# Side-chain substitutions in a nanobody against truncated hemoglobin YjbI

Our target is truncated hemoglobin YjbI from Breoghania: MTTLYLRLGGRENIERFTYVIFDLMRHDDILAEELDRIDHPWVIDRLNSLLVFIFGGSPFYEGASIRSDFRALLASDHHYNRFACHFQTALQANAIDATLRREAQAVIELVRDYVLERQLA

Our starting nanobody, numbered sequentially rather than by an antibody scheme, is: QWQLVESGGGLVQAGGSLRLSCTASGFTSRILYMGWYRQTAGNEREWVAFIFEDGYTFYADSVKGRFTISRDNAKNTVYLQMNSLKPEDTAVYYCATFAEDRSRYNTYWGQGTPVTVSS

Modelled complex:
Amino acid sequence: MTTLYLRLGGRENIERFTYVIFDLMRHDDILAEELDRIDHPWVIDRLNSLLVFIFGGSPFYEGASIRSDFRALLASDHHYNRFACHFQTALQANAIDATLRREAQAVIELVRDYVLERQLA
Amino acid sequence: QWQLVESGGGLVQAGGSLRLSCTASGFTSRILYMGWYRQTAGNEREWVAFIFEDGYTFYADSVKGRFTISRDNAKNTVYLQMNSLKPEDTAVYYCATFAEDRSRYNTYWGQGTPVTVSS
């Protein structure tokens, strides 16, 4: 069974997604405000690690915790909605077929409550 | 000091073609990708097409199959071939680079090139 990570193009393409998503968020009025207070290489690395993990490229999130790493950037459903929108834009831009795009977007929505610290163990 | 020099805009009838070019110079930081955004009156700039330093390309859904981005590494120039133009492609097209400078990632903009597609 091939992971979404591999179907999305593996390490190199996930890295490209990360840069494109960051660029889009940098120009989003709501998310850009938060990014101005965060170290850019650090958050790009955190975003890359999140995508690698949730799409099955690694059995672990490589960081302190998803909740603590993303609390400042993805502080609310409103912030998350903007992030999810930019993720969808990046997928559409990357010549990924519609079925794979829907699968990847569904994973982004599946992890929402966990990222926003609303899901109990 | 960096520069982005754009050319190729103008007025064209629907179904026509234009070719935009953008040459980057004076960047001391690593350019991760180059390409175009566009902006219509009253709206935010929207992502159009970009090419990474290794030649990998990204396109907005609205332009796929009609626009082609390419790169001439010897001239540090990217080109946007715009075919089958529609009135909704009317916008100011901004050359843009995404680059890392001393631990900050920023988009650097050209002056913009107007494109008008008449019906």

Every structure and outcome here comes from computational prediction of the interface, and none has been measured.

## Threonine 107 to proline

We begin in the binder's CDR3 loop, changing threonine 107 to proline. The threonine hydrogen-bonds to the target's Asp23 and His27 and rests against that histidine. What this substitution produces is far weaker predicted binding, so the starting design remains our baseline.

The variant cannot be placed on the target with confidence. Proline removes both the hydroxyl and the backbone NH, and its rigid ring may distort the end of the loop.

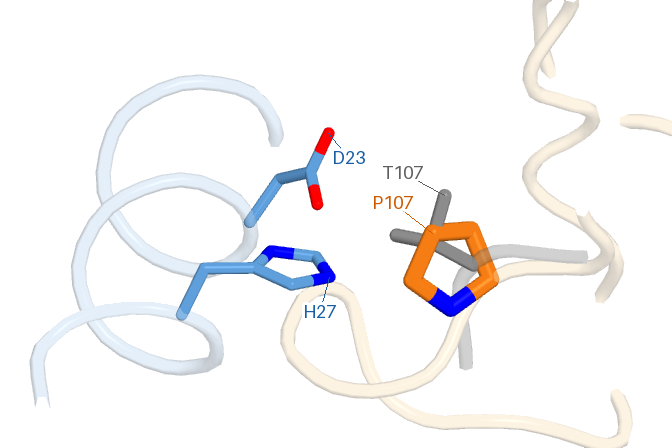
Threonine 107 to proline, overlaid on the baseline pose, with the old side chain gray, the new one orange, and the target's Asp23 and His27 blue. The close-ups each come from a single predicted structure, whose polar contacts are dashed; only those that persist from model to model count as bonds in the text.

## Phenylalanine 58 to tyrosine

In CDR2, we change phenylalanine 58 to tyrosine. The phenylalanine sits among the target's Arg16, Val20, Ala93 and Asn94. The predicted outcome for engagement of the target is a large loss, and we keep phenylalanine.

No reliable binding arrangement emerges. Tyrosine adds only a hydroxyl, which suggests that this partly nonpolar site lacks either room or a hydrogen-bond partner for it.

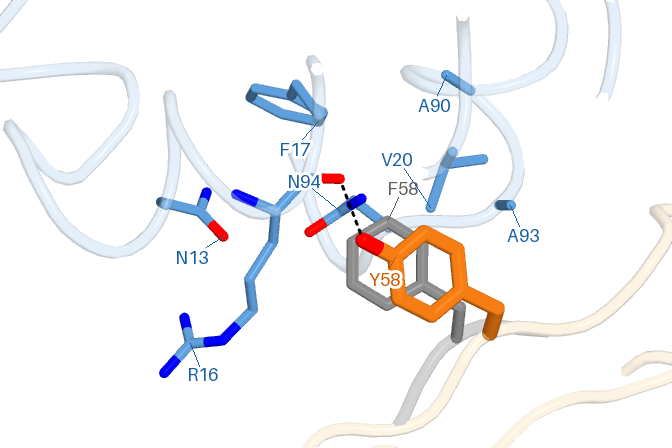
Phenylalanine 58 to tyrosine, with target residues including Arg16, Val20, Ala93 and Asn94.

## Serine 103 to arginine

Back in CDR3, we change serine 103 to arginine. The serine lies against the target's Pro41. In this model, the substitution appears to leave the binder better at binding the target, and the variant becomes our baseline.

Arginine keeps the proline contact and forms a salt bridge with Asp39, in a target loop. Its reach and charge plausibly help, although the binder's Arg104 loses its hydrogen bond to the target's His40.

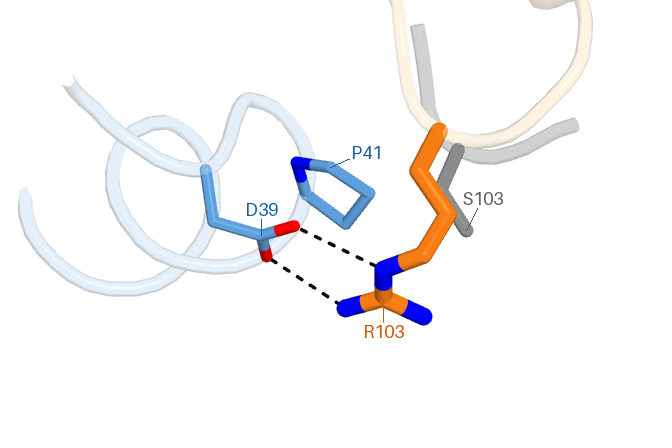
Serine 103 to arginine, beside the target's Asp39 and Pro41.

## Tyrosine 105 to aspartate

Now take tyrosine 105 to aspartate. This CDR3 tyrosine nestles among the target's Tyr19, Phe22, His40, Pro41 and Ile44, and its backbone hydrogen-bonds to His40. Under this substitution, predicted affinity moves sharply downward, so tyrosine stays.

The model finds no convincing placement for the variant. The likely problem is that a carboxylate must shed water to enter a largely hydrophobic pocket, with little to repay that cost.

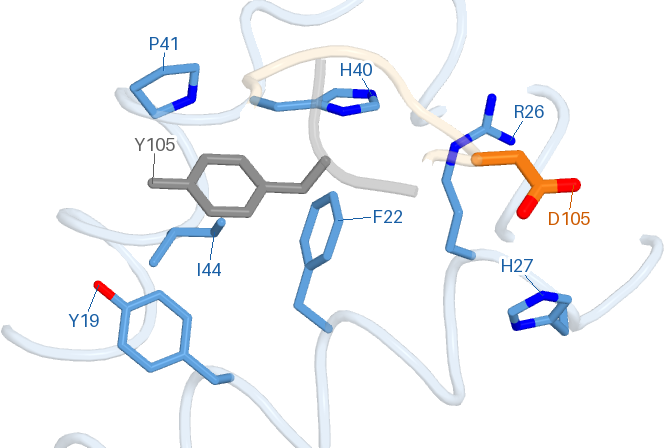
Tyrosine 105 to aspartate, overlaid on the baseline pose, with target residues including Tyr19, Phe22, His40 and Ile44.

## Phenylalanine 98 to serine

Also in CDR3, we change phenylalanine 98 to serine. The ring contacts the target's Tyr19, Phe22 and Asp23. What this produces is weaker predicted binding, and the baseline stands.

Serine only grazes the target's Asp23 and Arg26. Elsewhere, the binder's Tyr33 and Tyr105 lose contact with the target's Val20 and Pro41, respectively. New hydrogen bonds from the binder's Arg103 backbone and Thr107 apparently cannot replace the lost nonpolar packing.

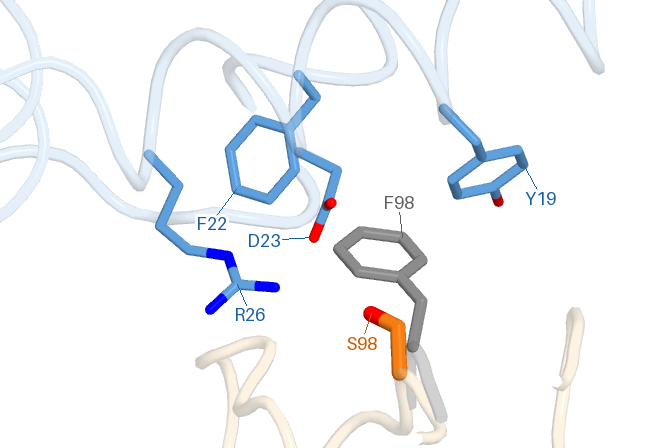
Phenylalanine 98 to serine, with the target's Tyr19, Phe22, Asp23 and Arg26.

## Leucine 32 to isoleucine

In CDR1, we change leucine 32 to isoleucine. The leucine leans on the target's Tyr19. The computed outcome for engagement of the target is an improvement, and we carry isoleucine forward alongside Arg103.

Isoleucine touches the same tyrosine. The binder's Arg104 regains its hydrogen bond to the target's His40, while the binder's Tyr56 loses contact with the target's Asn94. Branching closer to the backbone may improve the fit, but the contacts offer no clear explanation.

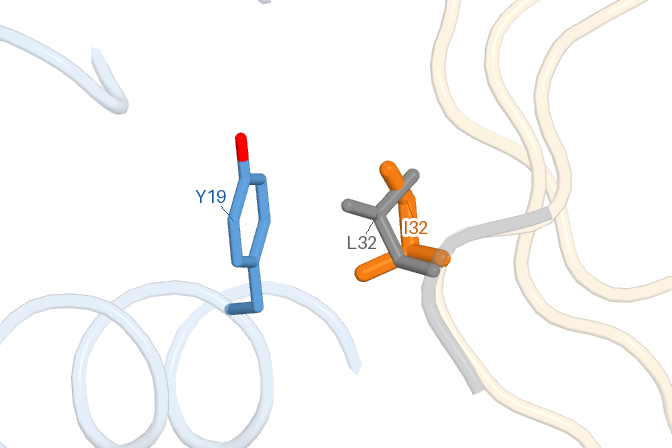
Leucine 32 to isoleucine, next to the target's Tyr19.

## Tyrosine 56 to aspartate

Consider tyrosine 56 to aspartate, in CDR2, where the ring lies against the target's Arg16. In this model, the variant appears no better or worse at binding, and we do not adopt it.

Aspartate keeps that contact and adds a salt bridge to Arg16, while the backbone of the binder's Thr57 gains a hydrogen bond to the target's Asn94. The cost of desolvating the charges may cancel these gains.

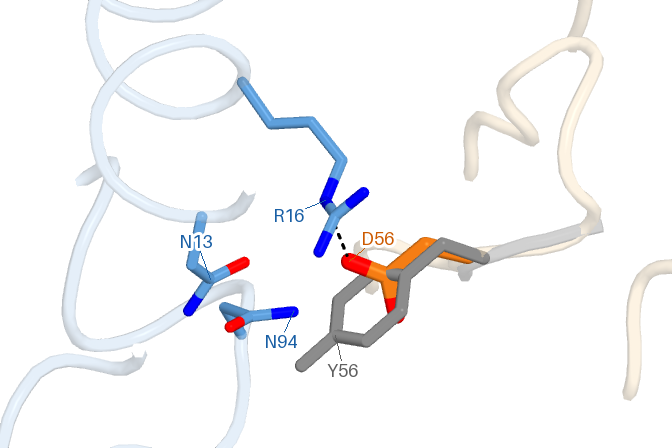
Tyrosine 56 to aspartate, with the target's Asn13, Arg16 and Asn94.

## Glutamate 100 to tryptophan

Next we change glutamate 100 to tryptophan. This CDR3 glutamate only brushes the target's Pro41. Under the substitution, modelled affinity falls steeply, so we keep glutamate.

The predicted complex is too uncertain to read, and the old contact does not explain the loss. Perhaps the bulky indole crowds the interface or changes the shape of the loop.

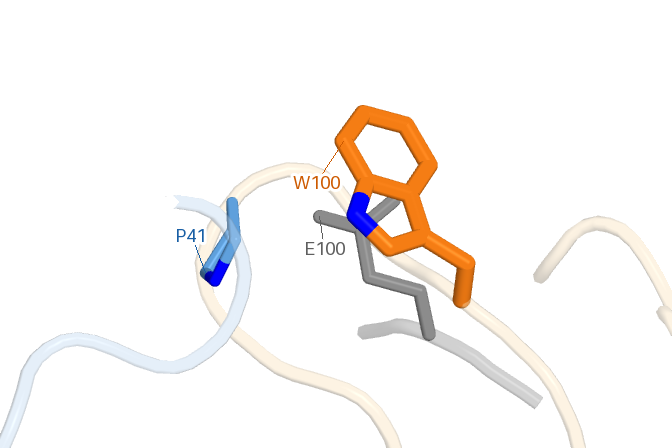
Glutamate 100 to tryptophan, overlaid on the baseline pose, near the target's Pro41.

## Arginine 103 to tyrosine

Here we change arginine 103 to tyrosine. The arginine pairs with the target's Asp39 and touches its Pro41. What the substitution produces is weaker binding in the prediction, and arginine stays.

Tyrosine still meets Pro41, but the salt bridge is gone. A reasonable inference is that this particular ring offers too little to compensate for the lost charge pair.

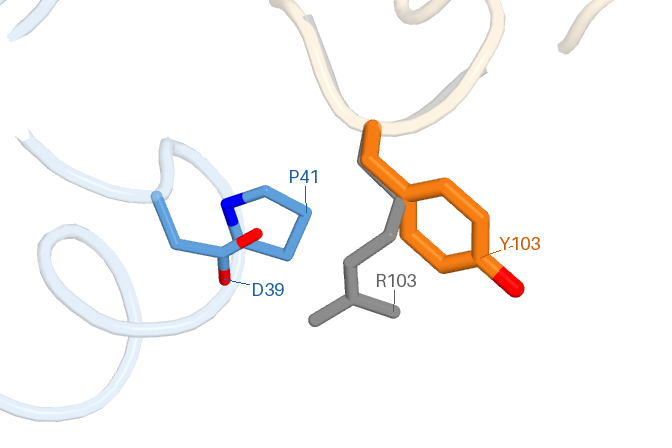
Arginine 103 to tyrosine, beside the target's Asp39 and Pro41.

## Threonine 107 to aspartate

This variant changes threonine 107 to aspartate. Recall that the threonine hydrogen-bonds to the target's Asp23 and His27 and lies against the latter. The predicted outcome for engagement is essentially no change, so we retain threonine.

Aspartate keeps the His27 hydrogen bond but puts its negative charge near Asp23, and the binder's Tyr56 regains contact with the target's Asn94. This tolerance suggests that proline's difficulty lies more in the backbone than in losing the hydroxyl.

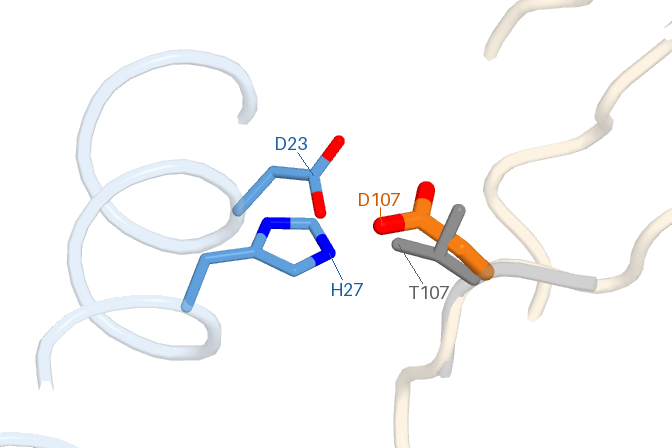
Threonine 107 to aspartate, with the target's Asp23 and His27.

## Tyrosine 56 to valine

Returning to CDR2, we change tyrosine 56 to valine, again replacing the ring that touches the target's Arg16. In this model, the substitution appears to leave the binder better at binding, and valine joins the baseline.

Valine still contacts Arg16. The binder's Thr57 backbone and framework Asp61 gain hydrogen bonds to the target's Asn94 and Gln92, respectively. In CDR3, Arg104 loses its hydrogen bond to the target's His40, and Thr107 its packing against the target's His27.

A compact nonpolar side chain may let CDR2 settle more favorably. The Thr57 bond alone is unlikely to explain the gain, since the aspartate variant has it too.

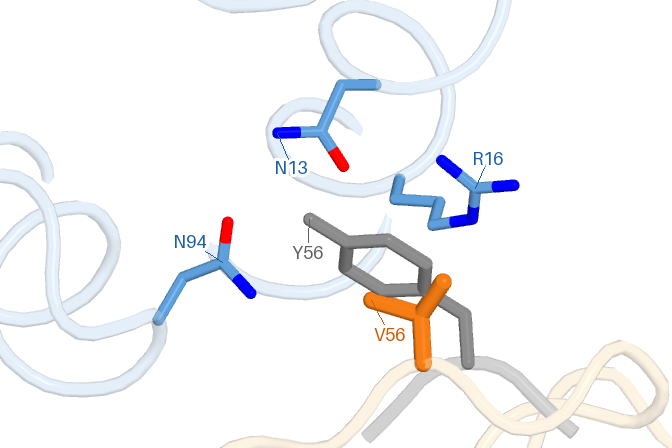
Tyrosine 56 to valine, with the target's Asn13, Arg16 and Asn94.

## Aspartate 54 to arginine

Nearby in CDR2, we change aspartate 54 to arginine. The aspartate forms a salt bridge with the target's Arg16. Under this substitution, expected affinity moves far downward, and we keep aspartate.

There is no trustworthy model of the complex to inspect. Reversing the charge probably turns attraction to Arg16 into repulsion.

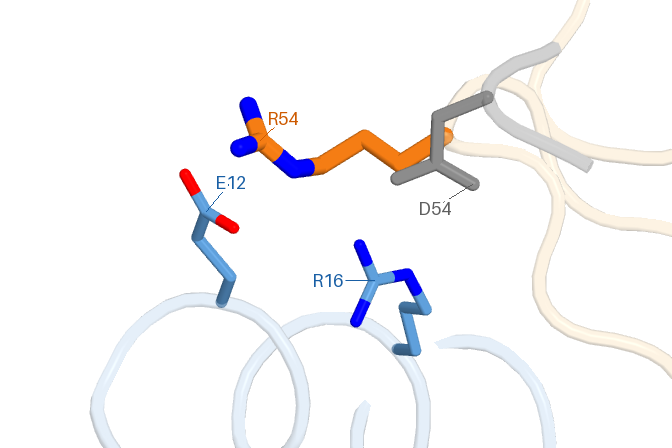
Aspartate 54 to arginine, overlaid on the baseline pose, with the target's Glu12 and Arg16.

## Phenylalanine 52 to tryptophan

In the same loop, we change phenylalanine 52 to tryptophan. The phenylalanine covers the target's Arg16 and Val20. What this produces is much weaker predicted binding, so the baseline holds.

Tryptophan contacts the target's Arg16 and Tyr19, leaving Val20. The binder's Thr57 and Asp61 lose their hydrogen bonds to the target, although its Tyr37 and Arg104 gain others. The larger ring seems to shift how the whole binder sits.

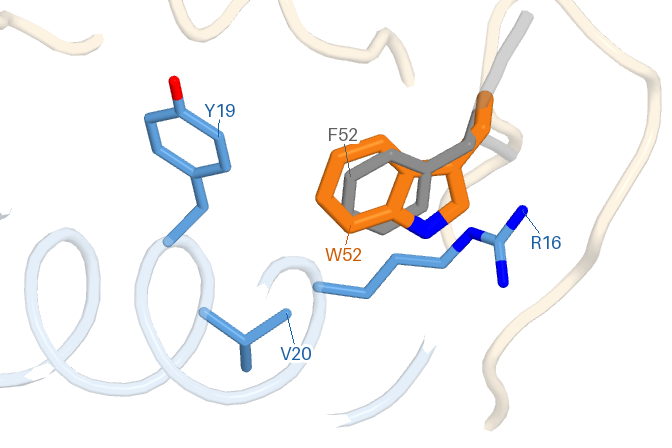
Phenylalanine 52 to tryptophan, with the target's Arg16, Tyr19 and Val20.

## Arginine 103 to tryptophan

Now we change arginine 103 to tryptophan, at the CDR3 position that meets the target's Asp39 and Pro41. The computed outcome for engagement is about the same, and we stay with arginine.

Tryptophan merely skims the target's Asp39, His40 and Pro41, while the binder's Arg104 recovers its hydrogen bond to that histidine. So the salt bridge appears dispensable in this baseline. The recovered bond may compensate, but the contacts do not settle why tryptophan fares differently from tyrosine.

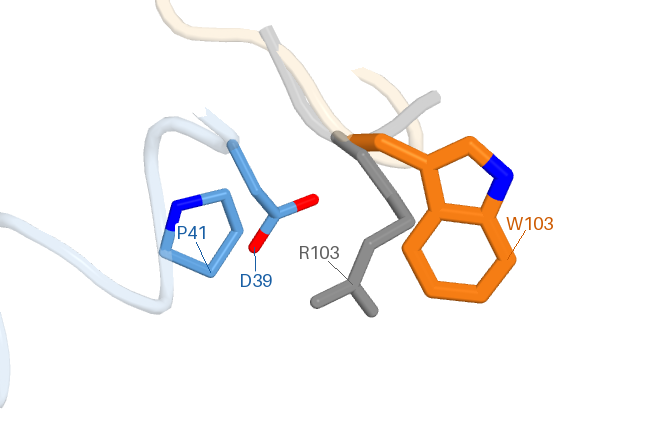
Arginine 103 to tryptophan, beside the target's Asp39 and Pro41.

## Tyrosine 105 to leucine

Next comes tyrosine 105 to leucine. The ring contacts the target's Tyr19, Phe22, His40, Pro41 and Ile44, and the backbone now hydrogen-bonds to the target's Arg26 and His40. In this model, the variant appears to bind about equally well, and the baseline is unchanged.

Leucine keeps these contacts apart from Pro41 and Arg26, and the binder's Tyr37 and Arg104 gain hydrogen bonds. An aliphatic side chain can apparently serve this pocket in place of a ring.

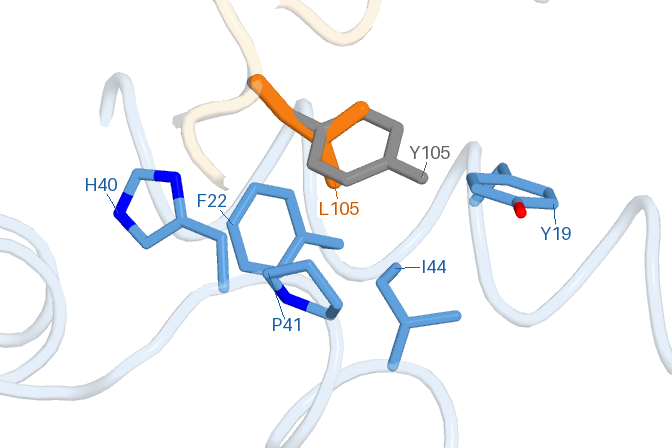
Tyrosine 105 to leucine, among the target's Tyr19, Phe22, His40, Pro41 and Ile44.

## Tyrosine 105 to threonine

What about tyrosine 105 to threonine, replacing the ring in that same pocket? Under this substitution, predicted affinity hardly moves, and we again keep tyrosine.

Threonine rests against the target's Phe22 and His40, hydrogen-bonds to its Arg26 and His40, and preserves the backbone bond to the histidine. The binder's Glu100 also engages the target's Tyr19 and Pro41. These additions may offset the smaller packing surface.

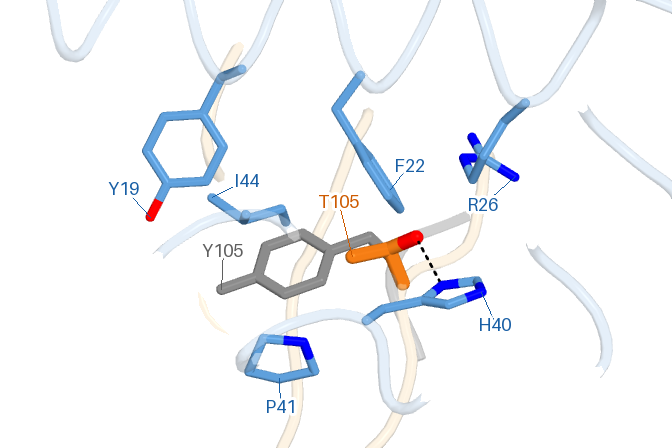
Tyrosine 105 to threonine, with target residues including Tyr19, Phe22, Arg26 and His40.

## Tyrosine 105 to arginine

We also change tyrosine 105 to arginine, starting from the same contacts around the target's Phe22 and His40. What this produces is far weaker modelled binding, and tyrosine remains.

Arginine reaches the target's Phe22, His40 and Ile44 and keeps the backbone bond to His40, but loses Tyr19, Pro41 and the bond to Arg26. Its contacts resemble leucine's, so charge is the likelier problem. Together with aspartate, it suggests that the pocket disfavors a charge of either sign.

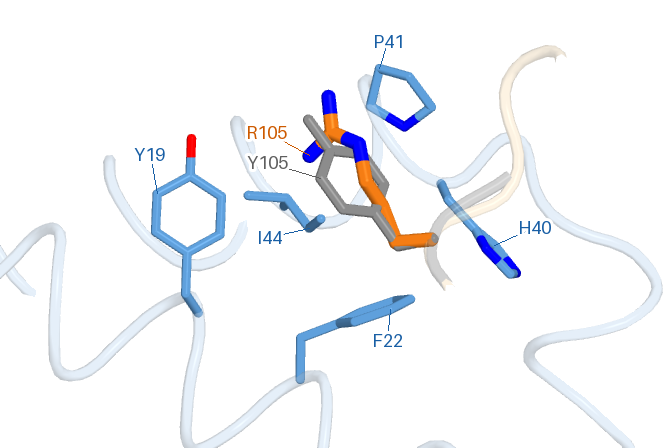
Tyrosine 105 to arginine, among the target's Tyr19, Phe22, His40, Pro41 and Ile44.

## Asparagine 106 to tyrosine

One step along CDR3, we change asparagine 106 to tyrosine. In this baseline, the asparagine makes only glancing contact with the target's Arg26. The predicted outcome for engagement is no appreciable change, so asparagine stays.

Tyrosine's contact with Arg26 is just as marginal, which suggests that neither side chain contributes much.

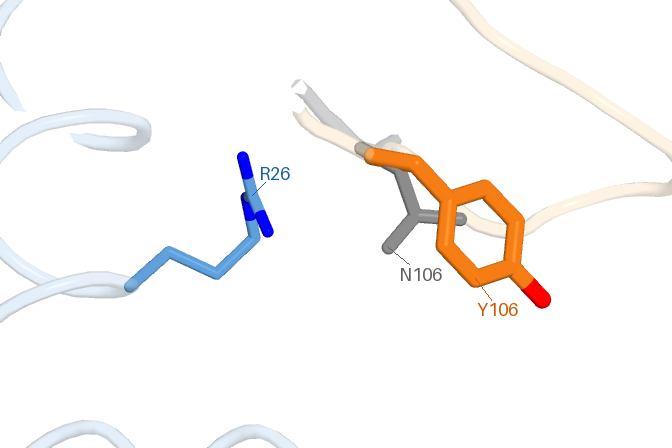
Asparagine 106 to tyrosine, near the target's Arg26.

## What this target wants from a binder

The best design in the series combines leucine 32 to isoleucine, tyrosine 56 to valine and serine 103 to arginine. It is predicted to bind far better than the start, with a confidently modelled interface.

Its sequence is: QWQLVESGGGLVQAGGSLRLSCTASGFTSRIIYMGWYRQTAGNEREWVAFIFEDGVTFYADSVKGRFTISRDNAKNTVYLQMNSLKPEDTAVYYCATFAEDRRRYNTYWGQGTPVTVSS

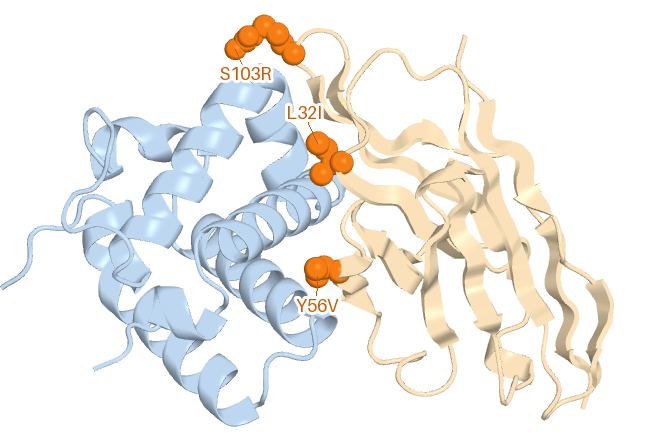
The whole final complex, with the target pale blue, the binder pale orange, and side chains that differ from the start as orange spheres.

Along the target helix bearing Arg16, Tyr19, Val20 and Phe22, the predictions favor closely fitted nonpolar side chains: phenylalanine at binder positions 52, 58 and 98, isoleucine at 32 and valine at 56. Binder position 105 appears to need an uncharged residue, with tyrosine, leucine and threonine performing similarly.

Around that packing, the favored design pairs opposite charges. The binder's Asp54, Arg103 and Arg104 meet the target's Arg16, Asp39 and Asp36, respectively, although tryptophan does about as well at 103 and position 104 is untested. The binder also tolerates tyrosine at 106 and aspartate at 107.

The predictions argue most strongly against giving the binder a charge at 105, arginine at 54, proline at 107, tryptophan at 52 or 100, or even an added hydroxyl at 58. Serine at 98 and tyrosine at 103 carry smaller but clear predicted costs.